An antibody Fv against a DUF2795 domain-containing protein

An arginine on a short helix, with a tryptophan and a tyrosine one turn further along, marked the binding site on this DUF2795 domain-containing protein from Micromonospora. The binder was an antibody Fv, with heavy chain (HC) and light chain (LC) each numbered sequentially. Residues without a chain label belong to the target. All structures and binding outcomes here came from computation, and none was measured in an assay.

Target sequence: MATLVRQATPTSAHPPPTRAEKTLMTVTRTELAVHVEAAFTTGPATRDRILAHAAGSHARPEIIAVLQALPDKPYPTIRNLWYELGHVPIGS

Starting design: VH: EVKLEESGGGLVQPGGSMKLSCATSGFTFNEYALDWVRQSPEKGLEWVAEIQLGFPSTATYYAESVKGRFTISRDDSKRRVYLQMNTLRAEDTGIYYCTGEIIGDIIEDYWGQGTLVTVSA VL: DVVMTQTPLSLPVSLGNQASISCRSSQSLLTSSGQYVLHWYLQKPGQSPKLLIYKASNRYSGVPDRFSGSGSGTDFTLKISRVEAEDLGVYFCSQDFDLPITFGSGTKLEIK

Backbone model:
Amino acid sequence: MATLVRQATPTSAHPPPTRAEKTLMTVTRTELAVHVEAAFTTGPATRDRILAHAAGSHARPEIIAVLQALPDKPYPTIRNLWYELGHVPIGS
Amino acid sequence: EVKLEESGGGLVQPGGSMKLSCATSGFTFNEYALDWVRQSPEKGLEWVAEIQLGFPSTATYYAESVKGRFTISRDDSKRRVYLQMNTLRAEDTGIYYCTGEIIGDIIEDYWGQGTLVTVSA
Amino acid sequence: DVVMTQTPLSLPVSLGNQASISCRSSQSLLTSSGQYVLHWYLQKPGQSPKLLIYKASNRYSGVPDRFSGSGSGTDFTLKISRVEAEDLGVYFCSQDFDLPITFGSGTKLEIK
């Protein structure tokens, strides 16, 4: 099994996605939550604080773009985030 | 197909403790928010606690009336959510429901059957 | 906390007639996308609450079209166009826009 680094050879049964394939991957709520849930541990989060957490955890550009499109208002909990992102699939 | 089943209710003295359990099946556990909601004749339906089931976070939220006394937790391997209730009061008496929901353009919403908690001397 | 005020508390109705239940929120439930985060539940005797209407006007899966929800601002209405015996029970409005999640006190729909 190849190590899951950003650079992998295409010769294994499980090749990592190319840069283009990663760009085409759909943004999901599971991936978003990984990057932004920590913004809510101290209470409500602004869009800027949500973005700062995502940037600090090295979220890919597609995640950042979704978060940048959020209304610029406070989000009391991650539940409020999902009401704005109802079109984003849950994922796995 | 989605199923929530509460257990662990019963009779307990004031000041005592009780742990409720919610077994979940038929959905991806870590994609739902899961809440405890209780019902009594005096107060009607009252939200108690919520745990976000998104990986890897365990963000939790509590009603002011239970903060510091109740703890919501999860066991992912067993697909269960728990409500540890300490320092119980008569006002905590009611039917406790486990609820699961996904918020989106279409809402998914599921309730268990409830488990009765009676706090009485 | 968002206070949900339901009226009436008891609603006697003859079968086949229309029923109308009101819910008022103490603050706006409007999202920036223009949706109202106001839901209606029915609790039949011996059962847990079941979702009927979500986001003010959307019928949940399997809910008959005789149920309709409407409203704007802070005033919301559930209507049942032709009440059937299976519609009897207690109706609750709720909001989960902000924590704590809050519910109305309920409206008992019963036979006149």

At the start, HC Asp35, HC Glu50, HC Glu101 and LC Asp96 formed salt bridges with that arginine, Arg79. The second HC loop lay by Val34 and Glu37, the third reached Trp82 and Ile90, and the LC gathered around Tyr83. Each trial was compared with the parent, the best design up to that point.

The first trial put glutamine in place of HC Phe55 and tyrosine in place of HC Glu101, and was likely a wash for predicted binding. Position 55 only grazed the target with either side chain. HC Tyr101 rested against Arg79 where the glutamate had formed a salt bridge, and HC Gln52 gained a hydrogen bond to Trp82, so gains may have offset losses. The parent was kept.

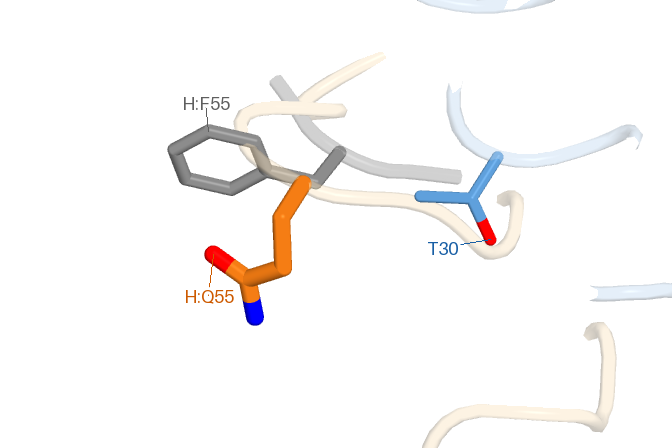
Glutamine in place of HC Phe55 near Thr30, with the old side chain gray, the new one orange and target residues blue. In every panel, a dashed line is a polar contact in that particular model; some don't hold up in repeat predictions, and the text doesn't count them.

With lysine in place of HC Phe55, the variant was predicted to bind better than the parent, and succeeded it. The lysine only brushed Ala33 and Val34, so its own contacts did not explain the gain. Nearby, HC Leu53 acquired packing on Ala33 and a backbone hydrogen bond to Glu37, suggesting that the loop had settled differently.

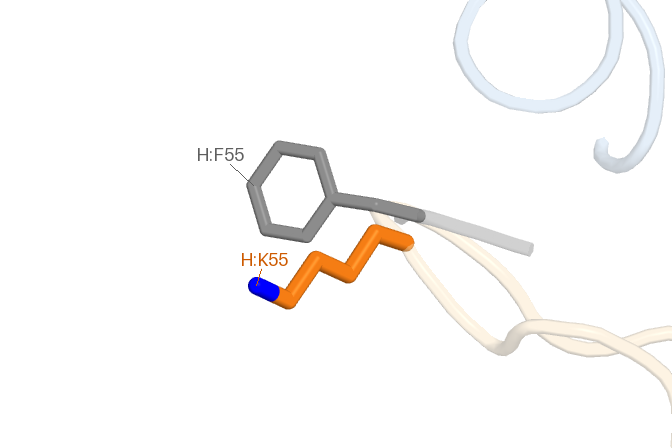
Lysine in place of HC Phe55, with the old binder laid onto the new pose and no target residue close enough to draw.

For arginine in place of HC Gly104 together with glutamate in place of HC Asp105, predicted binding was far lower. The glycine had skimmed Trp82 and Tyr83, and the aspartate had paired with Arg29. The variant could not be placed reliably and was dropped. A long cation may have fitted poorly among the target's rings and arginines, but the two replacements were not separated.

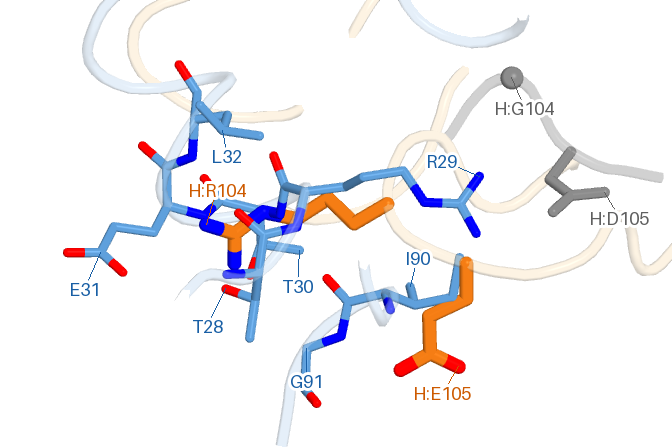
Arginine and glutamate in place of HC Gly104 and Asp105, laid onto the parent's pose near Arg29, Thr30 and Ile90.

Predicted affinity was about unchanged with isoleucine in place of HC Pro56. Both nonpolar side chains packed against Val34, which apparently accepted either shape. Other contacts came and went on both chains, and the proline stayed.

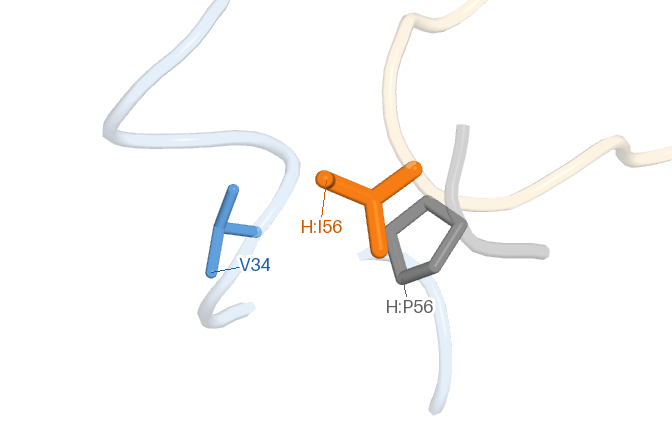
Isoleucine in place of HC Pro56 beside Val34, with the old binder laid onto the new pose.

Glutamate in place of HC Ile103 would probably compromise binding severely, according to the prediction. The isoleucine had lain against Arg29, Thr30 and Trp82, and without it no trustworthy arrangement of the complex emerged. Despite the nearby arginine, this spot seemed to call for a nonpolar group, perhaps because a carboxylate is costly to strip of water. The parent stood.

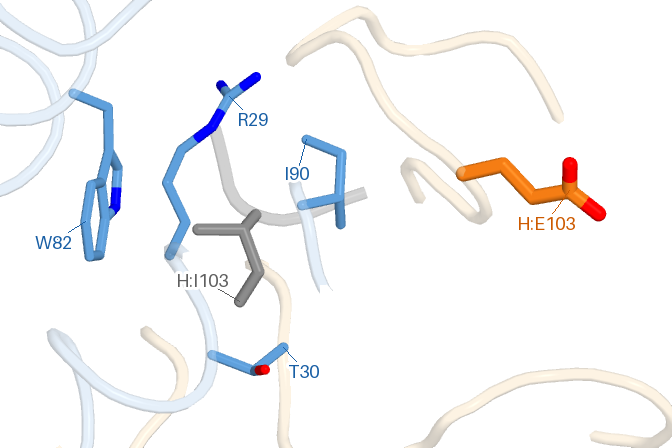
Glutamate in place of HC Ile103, laid onto the parent's pose among Arg29, Thr30, Trp82 and Ile90.

Isoleucine in place of HC Pro56, now joined by isoleucine in place of LC Ser33, looked like an improvement in predicted binding. HC Ile56 again lay on Val34. The serine had scarcely reached Tyr83, whereas LC Ile33 extended onto Gly86 and His87 in the loop after the helix. Since HC Ile56 alone had made little difference, the added LC packing was the likelier cause. Both replacements were carried forward.

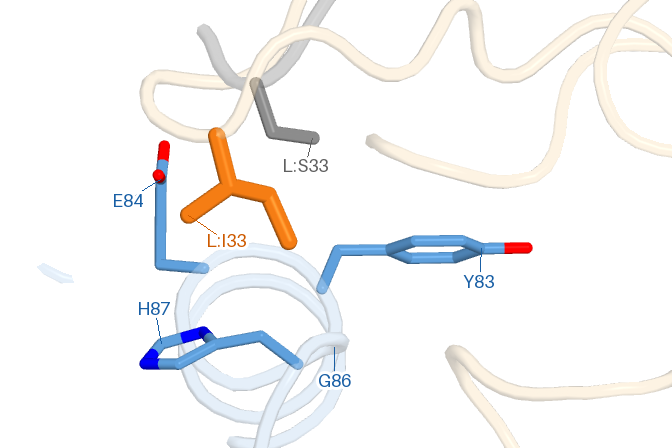
Isoleucine in place of LC Ser33, with Tyr83, Glu84, Gly86 and His87.

Lysine in place of HC Ile56, combined with valine in place of HC Gly104, was likely a large setback for predicted binding. The lysine gave up the packing on Val34 and found no lasting partner. The valine met Ile90, but the Fv shifted on the target, losing the hydrogen bond from the HC Ser57 backbone to Glu37 and the contact of LC Ile33 with His87. Either replacement could have been responsible, and neither was kept.

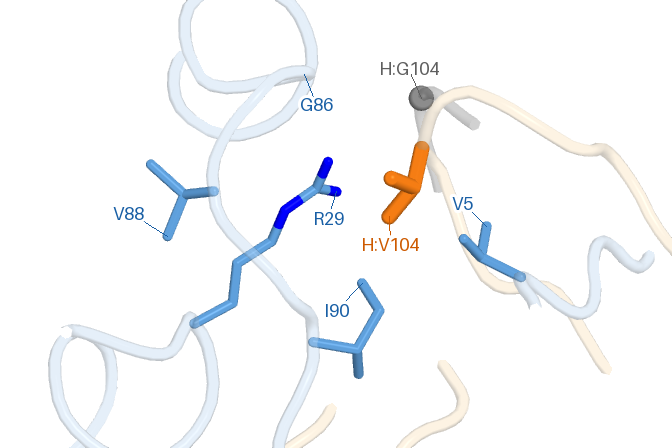
Valine in place of HC Gly104 near Arg29, Gly86 and Ile90, with the old binder laid onto the new pose.

Next to the parent, the variant with tyrosine in place of LC Leu99 was predicted to bind far worse. The leucine, in the third LC loop, had fitted against Thr77 and Arg79. With tyrosine the model found no dependable binding position, possibly because a rigid ring was too large for the space. The leucine remained.

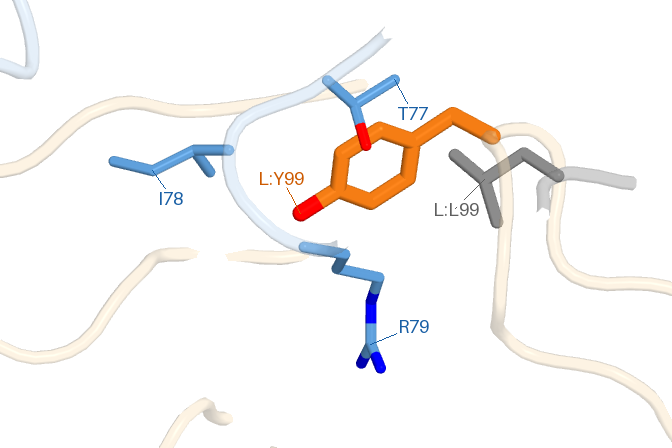
Tyrosine in place of LC Leu99, with Thr77, Ile78 and Arg79.

For arginine in place of HC Asp35 along with isoleucine in place of LC Leu99, computed binding was lower. The first replacement turned a salt bridge with Arg79 into a meeting of positive charges. The second kept contact with Arg79 but lost Thr77. Repulsion and poorer packing were both plausible causes, and the pair was set aside.

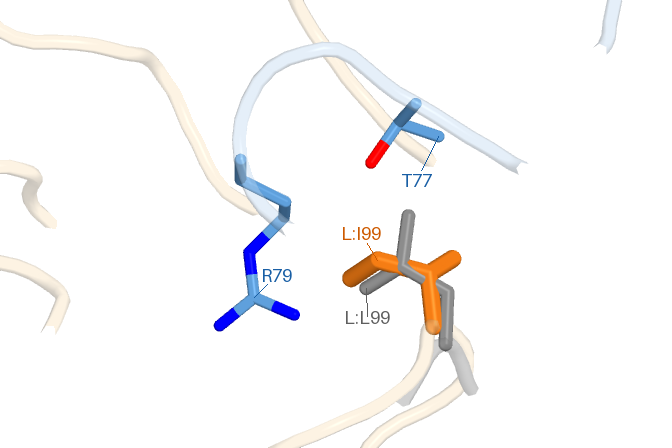
Isoleucine in place of LC Leu99, with Thr77 and Arg79.

Predicted affinity was greatly reduced with threonine in place of LC Ser32 and tryptophan in place of LC Leu99. The serine had hydrogen-bonded to Glu84 through both backbone and side chain. The variant's placement was too uncertain to read new contacts from, and it was discarded. The earlier tyrosine result cast suspicion on the bulky tryptophan, although the threonine was never tested alone.

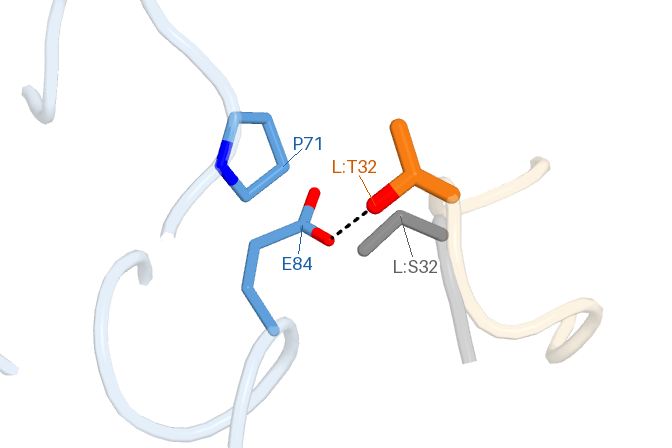
Threonine in place of LC Ser32, with Pro71 and Glu84.

Serine in place of HC Gly54 would probably leave modelled binding much as it was. The glycine had only just reached Glu37, and the serine made no consistent contact. HC Leu53 gained packing on Ile90, while HC Asp35 lost its salt bridge to Arg79, hinting that this particular bridge was dispensable. The parent was retained.

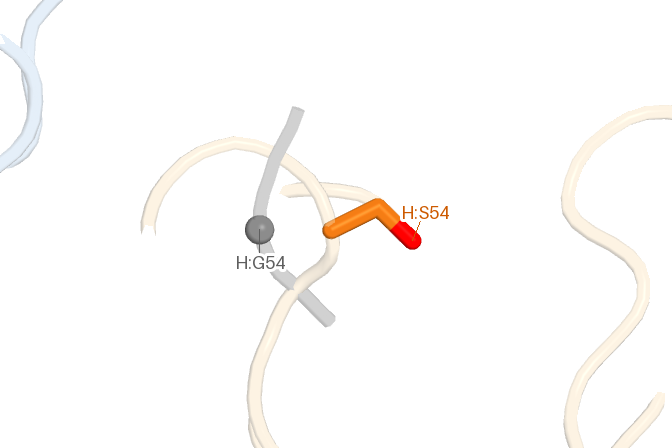
Serine in place of HC Gly54, with the old binder laid onto the new pose and no target residue within drawing range.

Glutamine in place of HC Glu50 with glutamate in place of LC Phe97 looked like a step backward in predicted binding. The neutral glutamine surrendered a salt bridge to Arg79. LC Glu97 kept the backbone hydrogen bond to Asn80 and paired with Lys73, but lost the ring's packing on Tyr83 and came close to the like-charged Glu84. One new ion pair apparently could not repay these costs, and the variant was not adopted.

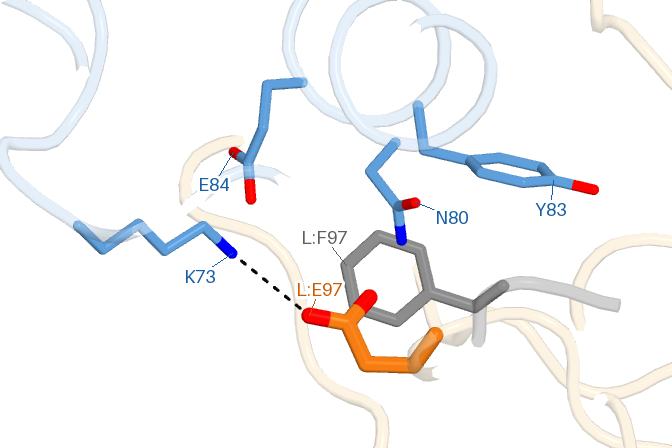
Glutamate in place of LC Phe97, with Lys73, Asn80, Tyr83 and Glu84.

Methionine in place of HC Ile103 with phenylalanine in place of HC Ile106 was likely an improvement in predicted binding, and gave the next parent. In the current parent the isoleucine at 103 had packed on Arg79, Trp82 and Tyr83. The methionine lay on Arg29, Thr30 and Trp82 and preserved a backbone hydrogen bond to Arg29. Its flexible nonpolar chain may have suited that surface. Position 106 held no stable contact before or after, but an indirect contribution remained possible.

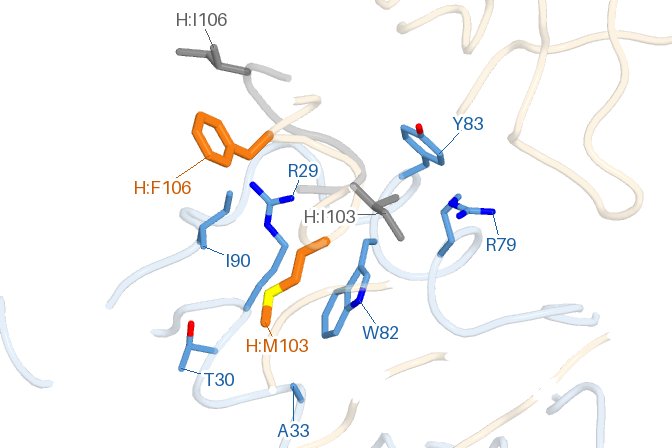
Methionine and phenylalanine in place of HC Ile103 and Ile106, with Arg29, Thr30, Trp82 and Tyr83.

Compared with the parent, the variant with asparagine in place of HC Gly104 was expected to bind worse. Where glycine had made only glancing contacts, asparagine hydrogen-bonded to Arg79 and packed on Trp82 and Tyr83. Yet HC Ser57 lost side-chain contacts with Glu37, and HC Glu101 its packing on Arg79. Filling this space may have disturbed the fit elsewhere, and the glycine stayed.

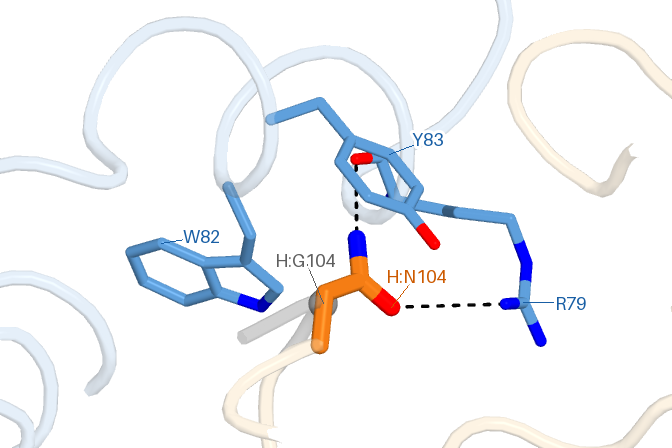
Asparagine in place of HC Gly104, with Arg79, Trp82 and Tyr83.

For phenylalanine in place of HC Gln52, predicted binding was higher, and the variant became the parent. The glutamine had packed on Ile78 alone, while the ring spanned Ile78 and Glu37, probably giving a broader nonpolar contact between two target helices. HC Met103 also reached Ile90. The gain came despite the loss of salt bridges from HC Asp35 to Arg79 and from HC Asp105 to Arg29.

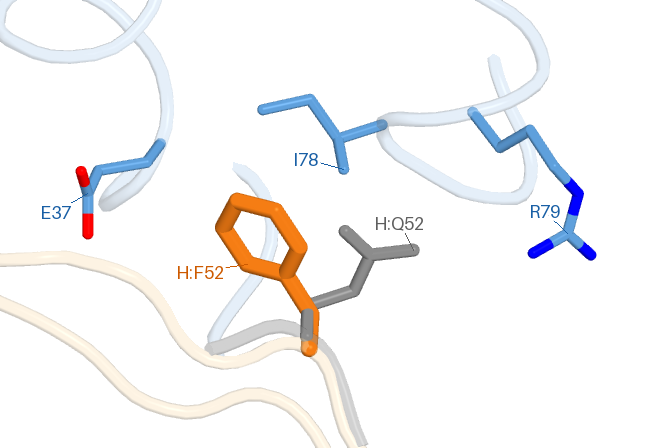
Phenylalanine in place of HC Gln52, with Glu37, Ile78 and Arg79.

Predicted affinity was reduced when asparagine in place of HC Gly104 was tried on this new parent. The side chain again pressed on Trp82 and Tyr83, this time without bonding to Arg79, and LC Asp96 lost its backbone hydrogen bond to that arginine. The loop seemed to need either the small size or the backbone freedom of glycine, which was retained.

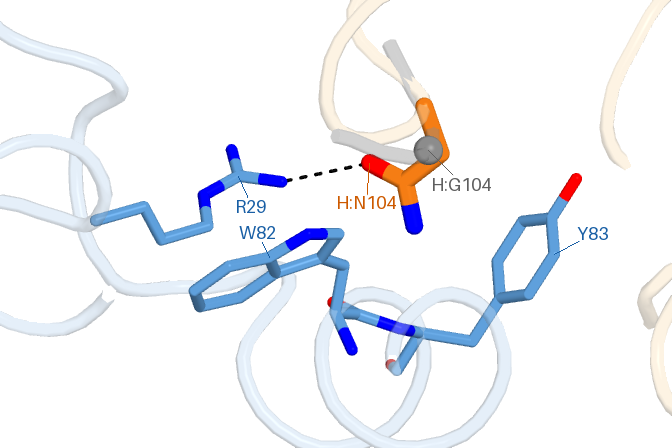
Asparagine in place of HC Gly104, with Arg29, Trp82 and Tyr83.

Phenylalanine in place of HC Glu101 with glycine in place of LC Ser32 would probably compromise binding, by the model's estimate. The ring hardly met Arg79, where the glutamate had both packed and formed a salt bridge. The glycine kept the backbone hydrogen bond to Glu84 but lost the side-chain one, along with packing on Pro71. Tyrosine at HC 101 had been tolerated in the first trial, so the lost charge was not necessarily the cause. Neither replacement was kept.

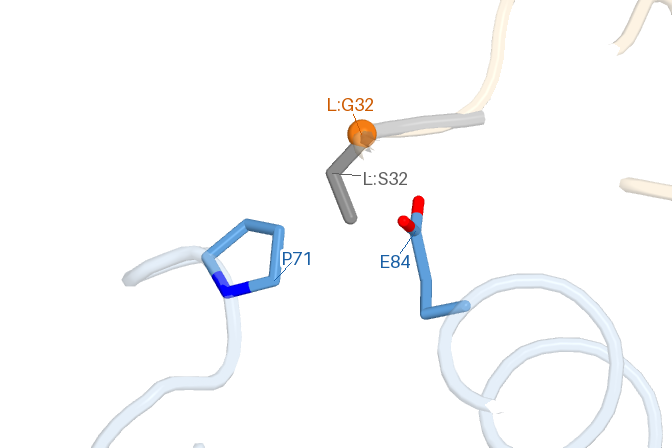
Glycine in place of LC Ser32, with Pro71 and Glu84.

Valine in place of LC Asp96 looked like a step backward in computed binding. The aspartate had tied two central residues together, with a salt bridge to Arg79 and a hydrogen bond to Tyr83. Valine kept the backbone bond to Arg79 and packing on Tyr83, but could supply neither polar side-chain link. HC Asp35 regained its bridge and HC Glu101 bonded to Tyr83, apparently without making up the difference. The parent stood.

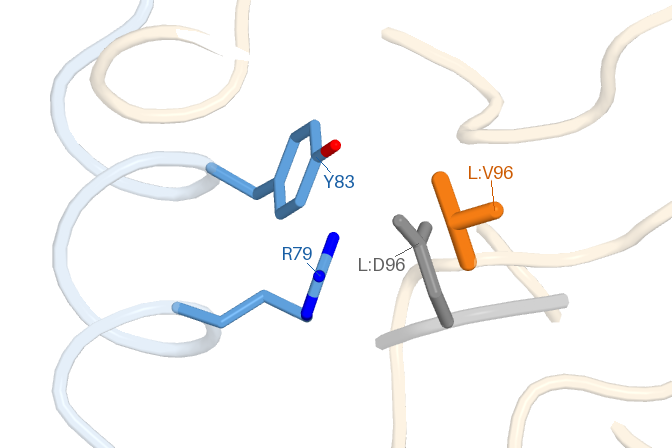
Valine in place of LC Asp96, with Arg79 and Tyr83.

The best design overall carried HC Phe52, Lys55, Ile56, Met103 and Phe106, with LC Ile33. It was predicted to bind far better than the starting Fv, through a confidently modelled interface.

Final design: VH: EVKLEESGGGLVQPGGSMKLSCATSGFTFNEYALDWVRQSPEKGLEWVAEIFLGKISTATYYAESVKGRFTISRDDSKRRVYLQMNTLRAEDTGIYYCTGEIMGDFIEDYWGQGTLVTVSA VL: DVVMTQTPLSLPVSLGNQASISCRSSQSLLTSIGQYVLHWYLQKPGQSPKLLIYKASNRYSGVPDRFSGSGSGTDFTLKISRVEAEDLGVYFCSQDFDLPITFGSGTKLEIK

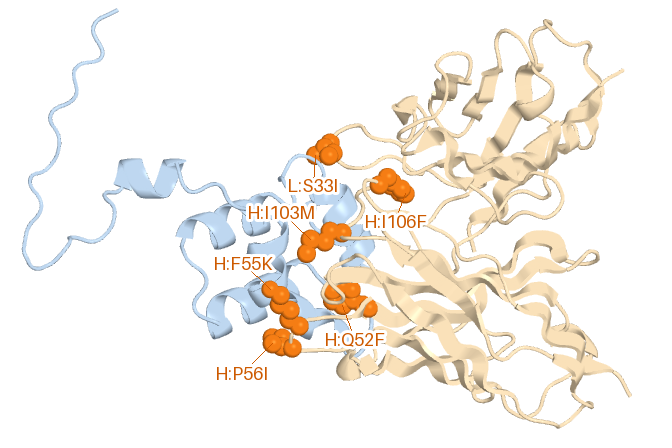
The final complex, with the target pale blue, the binder pale orange and side chains that differ from the start as orange spheres.

The predictions favored a binder that met Arg79 with carboxylates, from LC Asp96, HC Glu50 and HC Glu101, with the clearest evidence for the aspartate. They favored enclosing Tyr83 with hydrogen bonds from LC Asp96 and LC His39 and packing from LC Val37, LC Phe97 and, in the final model, HC Phe106. Glu37 took hydrogen bonds from the backbone of HC 55 to 57, and serines at HC 57 and LC 32 offered hydroxyls to Glu37 and Glu84 respectively.

Around these polar contacts, the predictions favored nonpolar side chains of suitable size: an aromatic ring at HC 52 against Ile78, methionine or isoleucine at HC 103 against Trp82, isoleucine at LC 33 on Gly86 and His87, and leucine at LC 99 on Thr77. They argued against a carboxylate at HC 103, a large ring at LC 99 and a side chain at HC 104, where extra contacts never brought better predicted binding. Less directly, since these replacements came in pairs, they discouraged a positive charge facing Arg79 or a negative one beside Glu84.